Substitutions in a minibinder against a bacterial nucleotidyltransferase domain-containing protein

The target is a bacterial nucleotidyltransferase domain-containing protein.

Target sequence: MGDDVVIVRKDAAHTLDELARLAAPSLEQAGALRAVAFGSWARGEADGYSDLDLAVVLPTDLPMLERGSLLRNLVESLPVAVDLLVYTPEEFDRGMQRGYGVFEALVREGVTIYQRRSD

Starting binder sequence: MREIYRNGRRRAVLERLPGSPDPANPTYYVSLDLGDPDPLDRYRDKSFRDLDAARRWIFEQLR

The predicted pose of the binder on its target:
Amino acid sequence: MGDDVVIVRKDAAHTLDELARLAAPSLEQAGALRAVAFGSWARGEADGYSDLDLAVVLPTDLPMLERGSLLRNLVESLPVAVDLLVYTPEEFDRGMQRGYGVFEALVREGVTIYQRRSD
Amino acid sequence: MREIYRNGRRRAVLERLPGSPDPANPTYYVSLDLGDPDPLDRYRDKSFRDLDAARRWIFEQLR
């Protein structure tokens, strides 16, 4: 054996379904249309150290750098750290169609955890 | 609290979130602009429970 590596993995204390339930009120209050998990949580590989990678789709006129202000309650309501991307519906549709960068992961493995009812 | 960091086209805004439930363990939020030509892949936001961890992360991203 070339090296002795002991991989110590801390099991996740939550499930993605639980995180989705915890997130839903804040997402609804913020006016989100959809939220899509990706990365280790979406692949079922998350552990107790994993951040939640989350793309949130909501209408807004804010510049991208300021959009996190719309989701402070969401971030504070979740028991895990959040890596957050905020897109308008047009931006998200365009990104999913192109499939580059972060959208490669969203196309390949994205799991919708919140979807606003249209009516 | 609000801190602004910049190196060339890369920049970050770090802030303490006001609704944190434990004043001794606040949540910090970083809004990061990586300066990538593609605006859909140039922004990252990340939360932290530790201010030094947030600052170290910003330093690594803005290199």

All structures here, and all verdicts on whether binding rises, falls or holds, are computed rather than measured.

Q: The binder's loop residue Leu40 makes a backbone hydrogen bond to target Tyr87 and packs against Tyr87, Glu91, Arg94 and Phe103. Does Leu40 to Thr strengthen the predicted hold on the target?

A: No, predicted binding gets weaker. The variant cannot be placed reliably on the target, but threonine may be too short and polar for this partly aromatic patch.

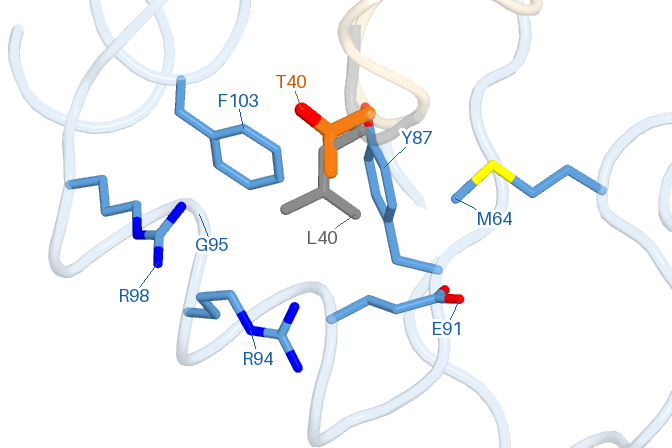
Leu40 to Thr near target Tyr87 and Phe103, with the old side chain gray, the new one orange and target residues blue. Throughout, dashed lines are the polar contacts of just the one model drawn; some don't hold up in repeat predictions, and the text doesn't count them.

Q: Binder Pro18, in a loop, only grazes target Glu76. Would you expect Pro18 to Arg to give the target a stronger partner than the parent sequence?

A: No, a roughly equivalent one is predicted, and ties leave the parent sequence unchanged. Arginine also just brushes Glu76, apparently without pairing charges.

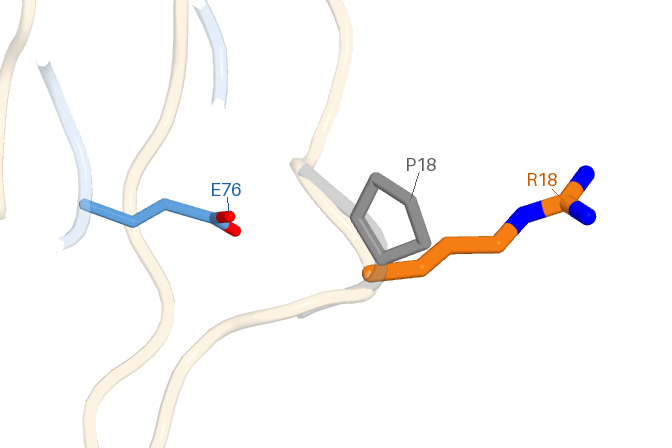
Pro18 to Arg beside target Glu76.

Q: Tyr29, on the binder's third strand, rests against target Gly68, Val75 and Leu84. Does Tyr29 to Pro do anything to modelled binding?

A: Not really, it comes out neutral. Proline only skims target Arg72, but new hydrogen bonds may compensate, from binder Thr27 to target Glu76 and from binder Ser31 to the target's Leu65 backbone.

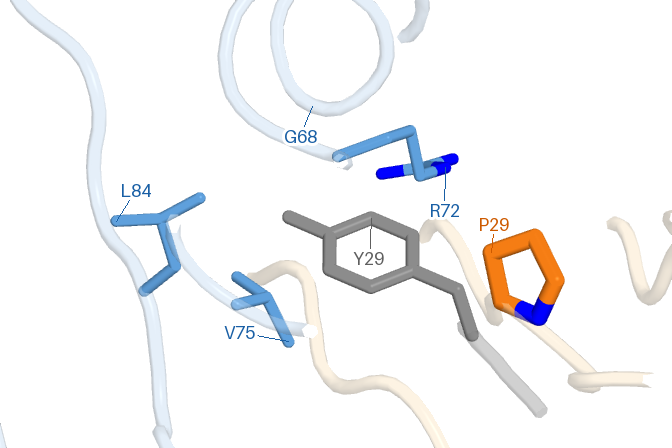
Tyr29 to Pro with target Gly68, Arg72, Val75 and Leu84.

Q: Binder Arg11, on the second strand, touches target Leu65, while Ser47, on the fourth, hydrogen-bonds with the target's Val82 backbone. Do Arg11 to Ala and Ser47 to Glu together cost us anything?

A: Yes, much predicted binding is lost. No dependable pose emerges to explain it, and neither substitution can be blamed alone.

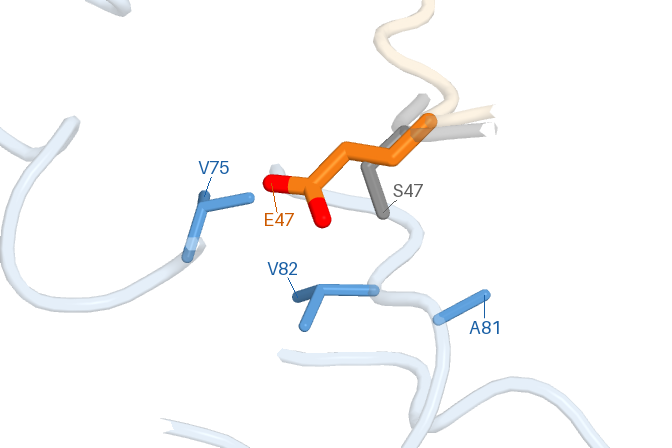
Ser47 to Glu, laid onto the earlier design's pose, near target Val75, Ala81 and Val82.

Q: The binder's loop residue Asp38 forms a salt bridge with target Arg98. After Asp38 to Asn, is the binder predicted to bind more or less avidly?

A: Apparently neither; computed binding looks about unchanged. Asparagine makes no lasting contact, though a new salt bridge between binder Arg44 and target Asp83 may offset the loss.

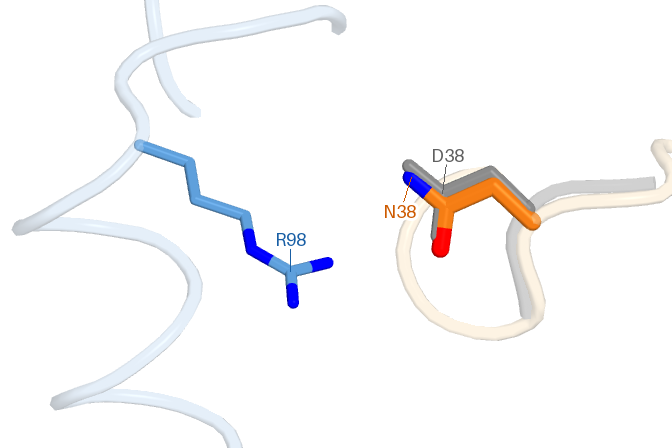
Asp38 to Asn beside target Arg98.

Q: On the binder's fourth strand, Asp45 touches target Leu84 and pairs with its backbone, while Ser47 pairs with target Val82. What do Asp45 to Val and Ser47 to Ile do to predicted affinity?

A: They reduce it greatly, leaving the pose uncertain. Both variants that replace Ser47 fare badly, which suggests the serine matters, but neither isolates it.

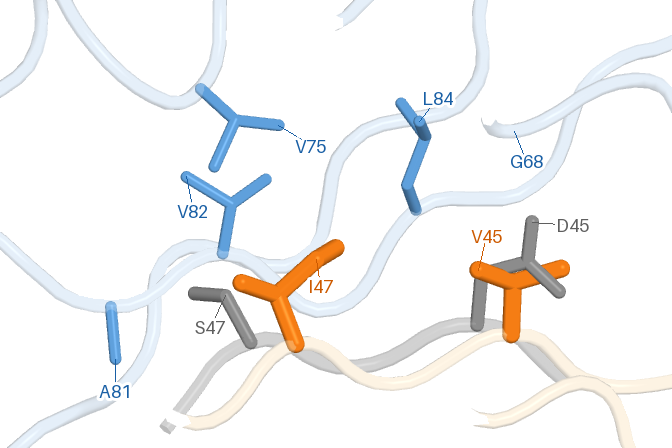
Asp45 to Val and Ser47 to Ile near target Val75, Val82 and Leu84.

Q: Take binder Asp45 alone, lying against target Leu84. Does Asp45 to Trp strengthen the modelled hold?

A: Yes, predicted binding strengthens greatly, and this variant becomes the parent sequence. Tryptophan keeps the backbone pairing and packs against target Met64, Leu65, Arg67, Gly68, Leu84 and Val86. Its broad ring probably fills a largely hydrophobic hollow between helix and strand.

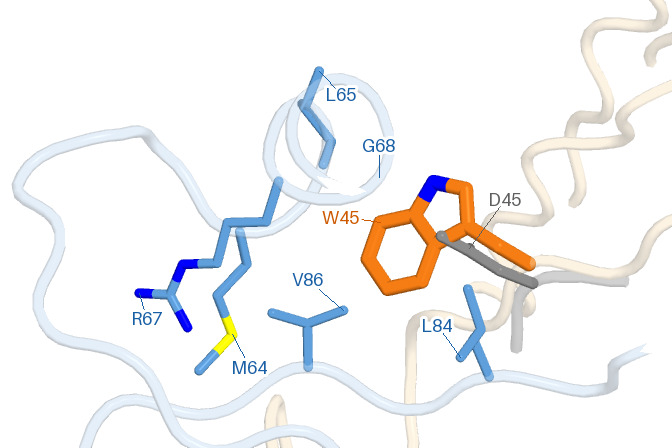
Asp45 to Trp among target Met64, Leu65, Gly68, Leu84 and Val86.

Q: Glu15, on the binder's second strand, forms a salt bridge with target Arg72. Should we expect a stronger partner from Glu15 to Gly?

A: No, a far weaker one is predicted. The bridge disappears, and binder Tyr29 loses contact with target Gly68 and Arg72. The charge pair probably matters, and flexible glycine may also loosen the strand.

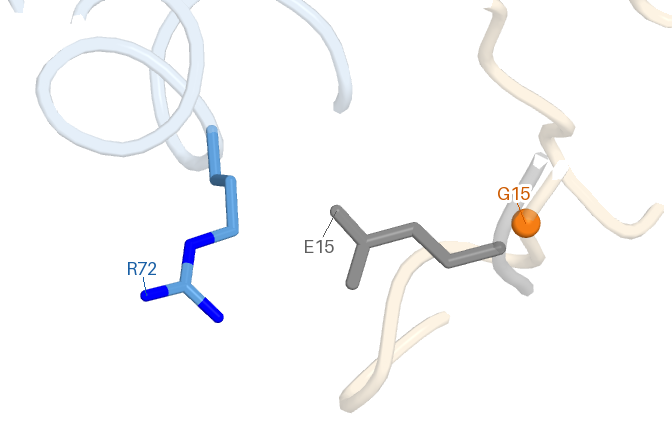
Glu15 to Gly beside target Arg72.

Q: The binder's loop residue Leu17 leans on target Arg72 and Glu76, and its Trp45 occupies the hollow. Do Leu17 to Trp and Trp45 to Gln together do anything to binding?

A: Yes, they are predicted to weaken it sharply. Trp17 meets target Gly68, Arg72 and Val75, and binder Glu15 loses its bridge. Gln45 hydrogen-bonds to the target backbone but packs only against Leu84. Either substitution, or both, could be responsible.

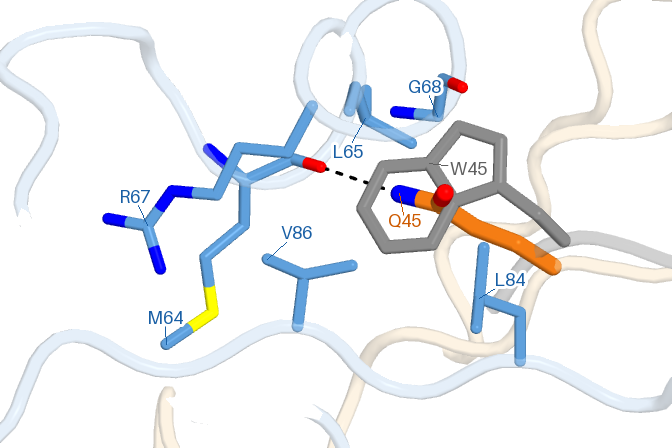
Trp45 to Gln among target Met64, Gly68 and Leu84.

Q: Binder Gly19, in a loop, scarcely reaches target Glu76. Does Gly19 to Asn cost us anything?

A: No cost; predicted binding holds about level. Asn19 makes a backbone hydrogen bond to Glu76, which may gain little over bonding with water.

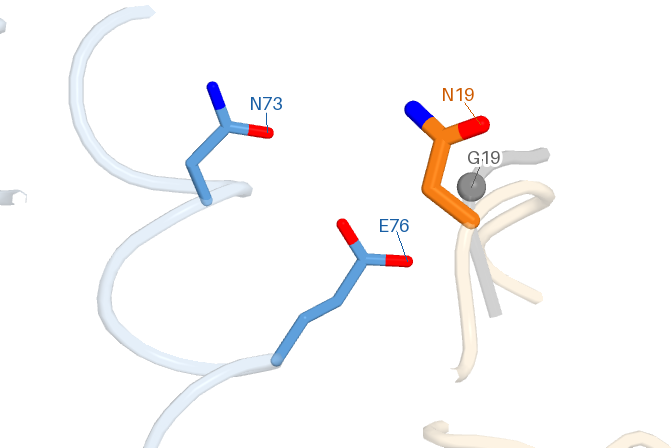
Gly19 to Asn near target Asn73 and Glu76.

Q: Return to binder Leu17, against target Arg72 and Glu76. After Leu17 to Phe alone, is modelled binding more or less avid?

A: Much less avid, it seems. Phenylalanine keeps only the Arg72 contact, and binder Tyr29 trades target Gly68 and Leu84 for a hydrogen bond to Glu76. A rigid ring here may disturb the neighbouring packing.

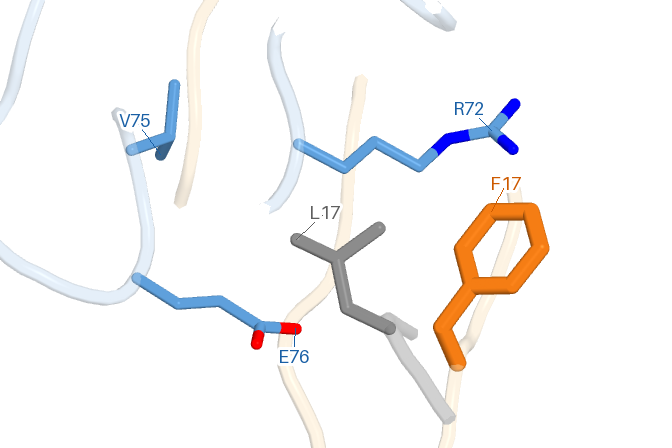
Leu17 to Phe with target Arg72, Val75 and Glu76.

Q: Ser31, on the binder's third strand, has no stable target contact, while its loop residue Asp41 hydrogen-bonds to the target's Val102 backbone. What do Ser31 to Thr and Asp41 to Glu do to predicted affinity?

A: They raise it, and both enter the parent sequence. Thr31 just brushes target Leu65. Glu41 keeps the hydrogen bond, forms a salt bridge with target Arg98 and packs against Gly101 and Val102. Its longer reach may help, but the substitutions are not tested separately.

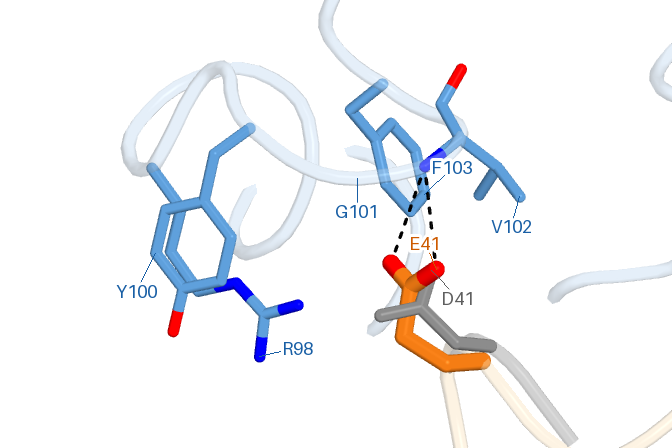
Asp41 to Glu near target Arg98, Gly101 and Val102.

Q: Binder Glu41 now links target Arg98 and Val102. Does Glu41 to Met strengthen the predicted hold?

A: No, it stays roughly where it was, so glutamate remains. Methionine lies against target Gly101, Val102 and Phe103, and this nonpolar packing may make up for the lost polar bonds.

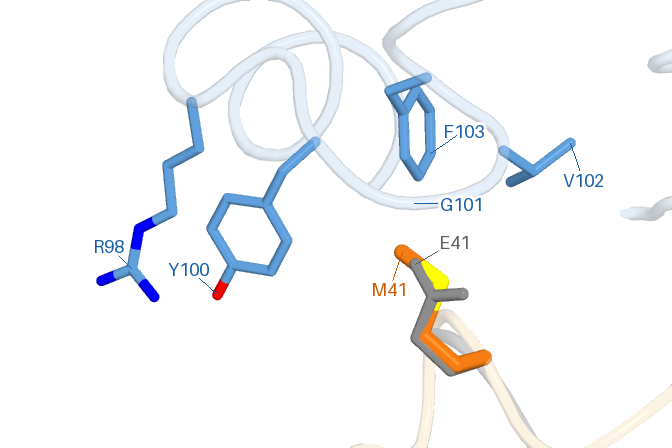
Glu41 to Met near target Arg98, Val102 and Phe103.

Q: Binder Trp45 spans the hollow from target Met64 to Val86. Would you expect Trp45 to Asp to make a stronger partner than the parent sequence?

A: No, a much weaker one is predicted. Aspartate retains only the backbone pairing with target Leu84, supporting the idea that the ring's packing is what counts.

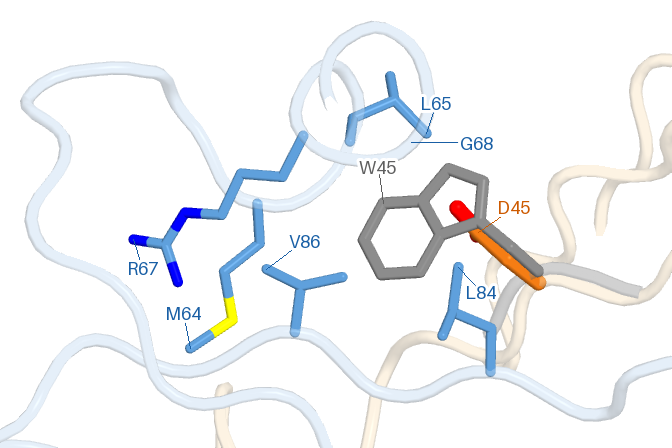
Trp45 to Asp among target Met64, Leu84 and Val86.

Q: Binder Leu40 sits against target Tyr87, Glu91 and Phe103. Does Leu40 to Lys change computed binding at all?

A: Yes, it weakens it severely. Lysine keeps the Tyr87 and Phe103 contacts but brings positive charge near target Arg98, which loses its salt bridges to binder Asp38 and Glu41. Repulsion is a likely cause and, given the threonine result, the site seems to prefer a sizeable nonpolar side chain.

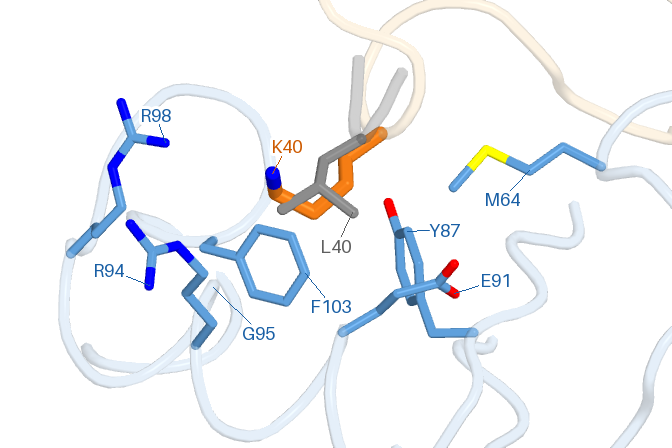
Leu40 to Lys near target Tyr87, Arg98 and Phe103.

Q: Tyr43, on the binder's fourth strand, covers target Met64 and Leu65. Does Tyr43 to Phe cost us anything?

A: No cost; predicted binding is about the same. Phenylalanine touches both residues too, so the hydroxyl appears dispensable.

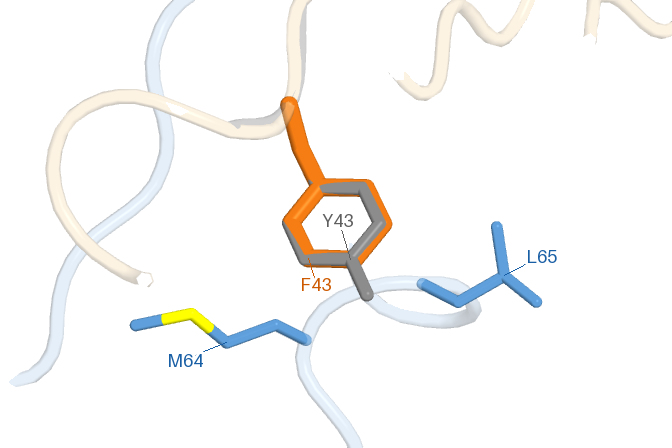
Tyr43 to Phe beside target Met64 and Leu65.

Q: The binder's loop residue Pro37 makes no persistent target contact, while its Trp45 fills the hollow beside target Leu84. After Pro37 to Asn and Trp45 to Asp, is modelled binding more or less avid?

A: Far less avid, it seems. Asn37 also stays unengaged, and Asp45 contacts only Leu84. Trp45 to Asp already causes a large predicted loss alone, so it could account for this one.

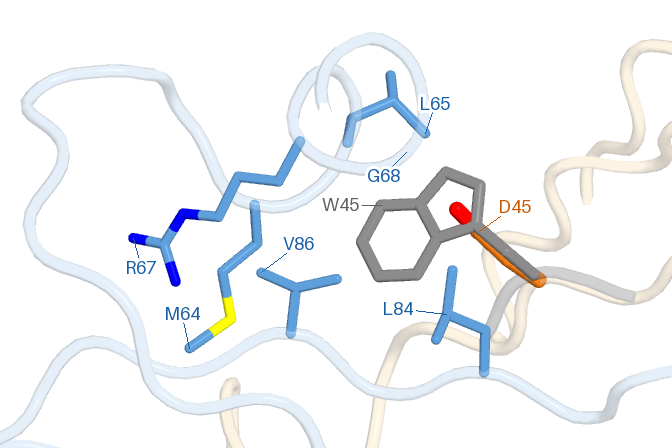
Trp45 to Asp with target Leu65, Gly68 and Leu84.

Q: Binder Trp45 touches both the target's helix and its strand. What does an uncharged replacement, Trp45 to Asn, do to predicted affinity?

A: It reduces it greatly. Asparagine pairs and packs with target Leu84 only. Since it fares badly without aspartate's charge, the missing ring is the likelier explanation for both.

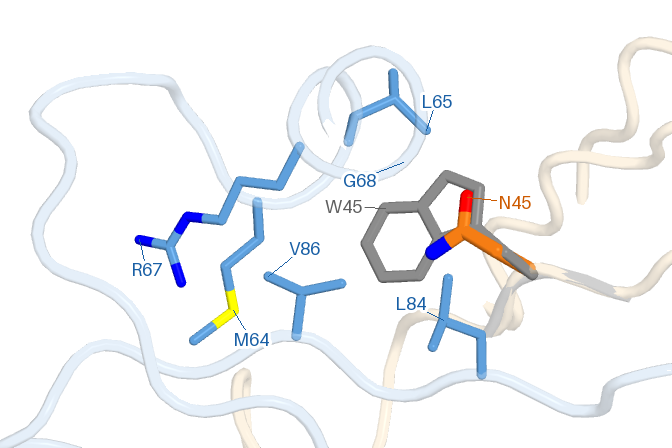
Trp45 to Asn among target Met64, Leu84 and Val86.

The best design carries Ser31 to Thr, Asp41 to Glu and Asp45 to Trp. It is predicted to bind far better than the start, with a confidently modelled interface.

Final binder sequence: MREIYRNGRRRAVLERLPGSPDPANPTYYVTLDLGDPDPLERYRWKSFRDLDAARRWIFEQLR

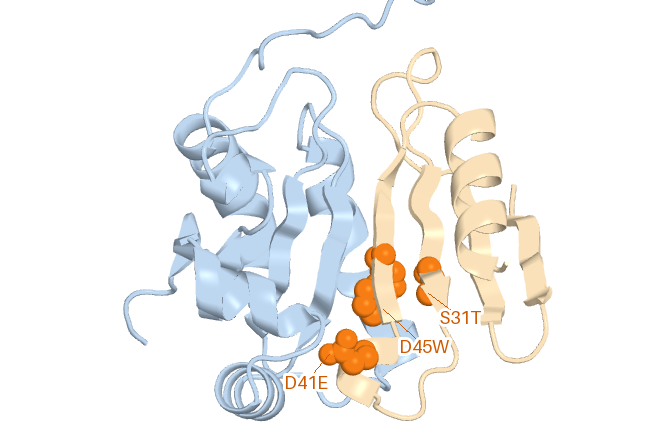
The whole final complex, with the target pale blue, the binder pale orange and side chains that differ from the start as orange spheres.

The predictions favor a binder whose fourth strand pairs with the target backbone at Val82 and Leu84 and, above all, sets tryptophan at position 45 into the adjoining hollow. They also favor leucine at binder position 40 against target Tyr87 and Phe103, glutamate at 15 opposite target Arg72, and leucine at 17 beside it. Binder Thr31 and Glu41 help as a pair, with methionine serving about as well at 41, and either tyrosine or phenylalanine suits 43. Binder positions 18, 19, 29 and 38 each tolerate the one substitution tried, although 29 and 38 are tested only before Trp45 arrives.

The predictions argue against small polar residues at binder position 45, threonine or lysine at 40, glycine at 15 and phenylalanine at 17. Keeping binder Ser47 also looks prudent, though that evidence comes only from paired substitutions.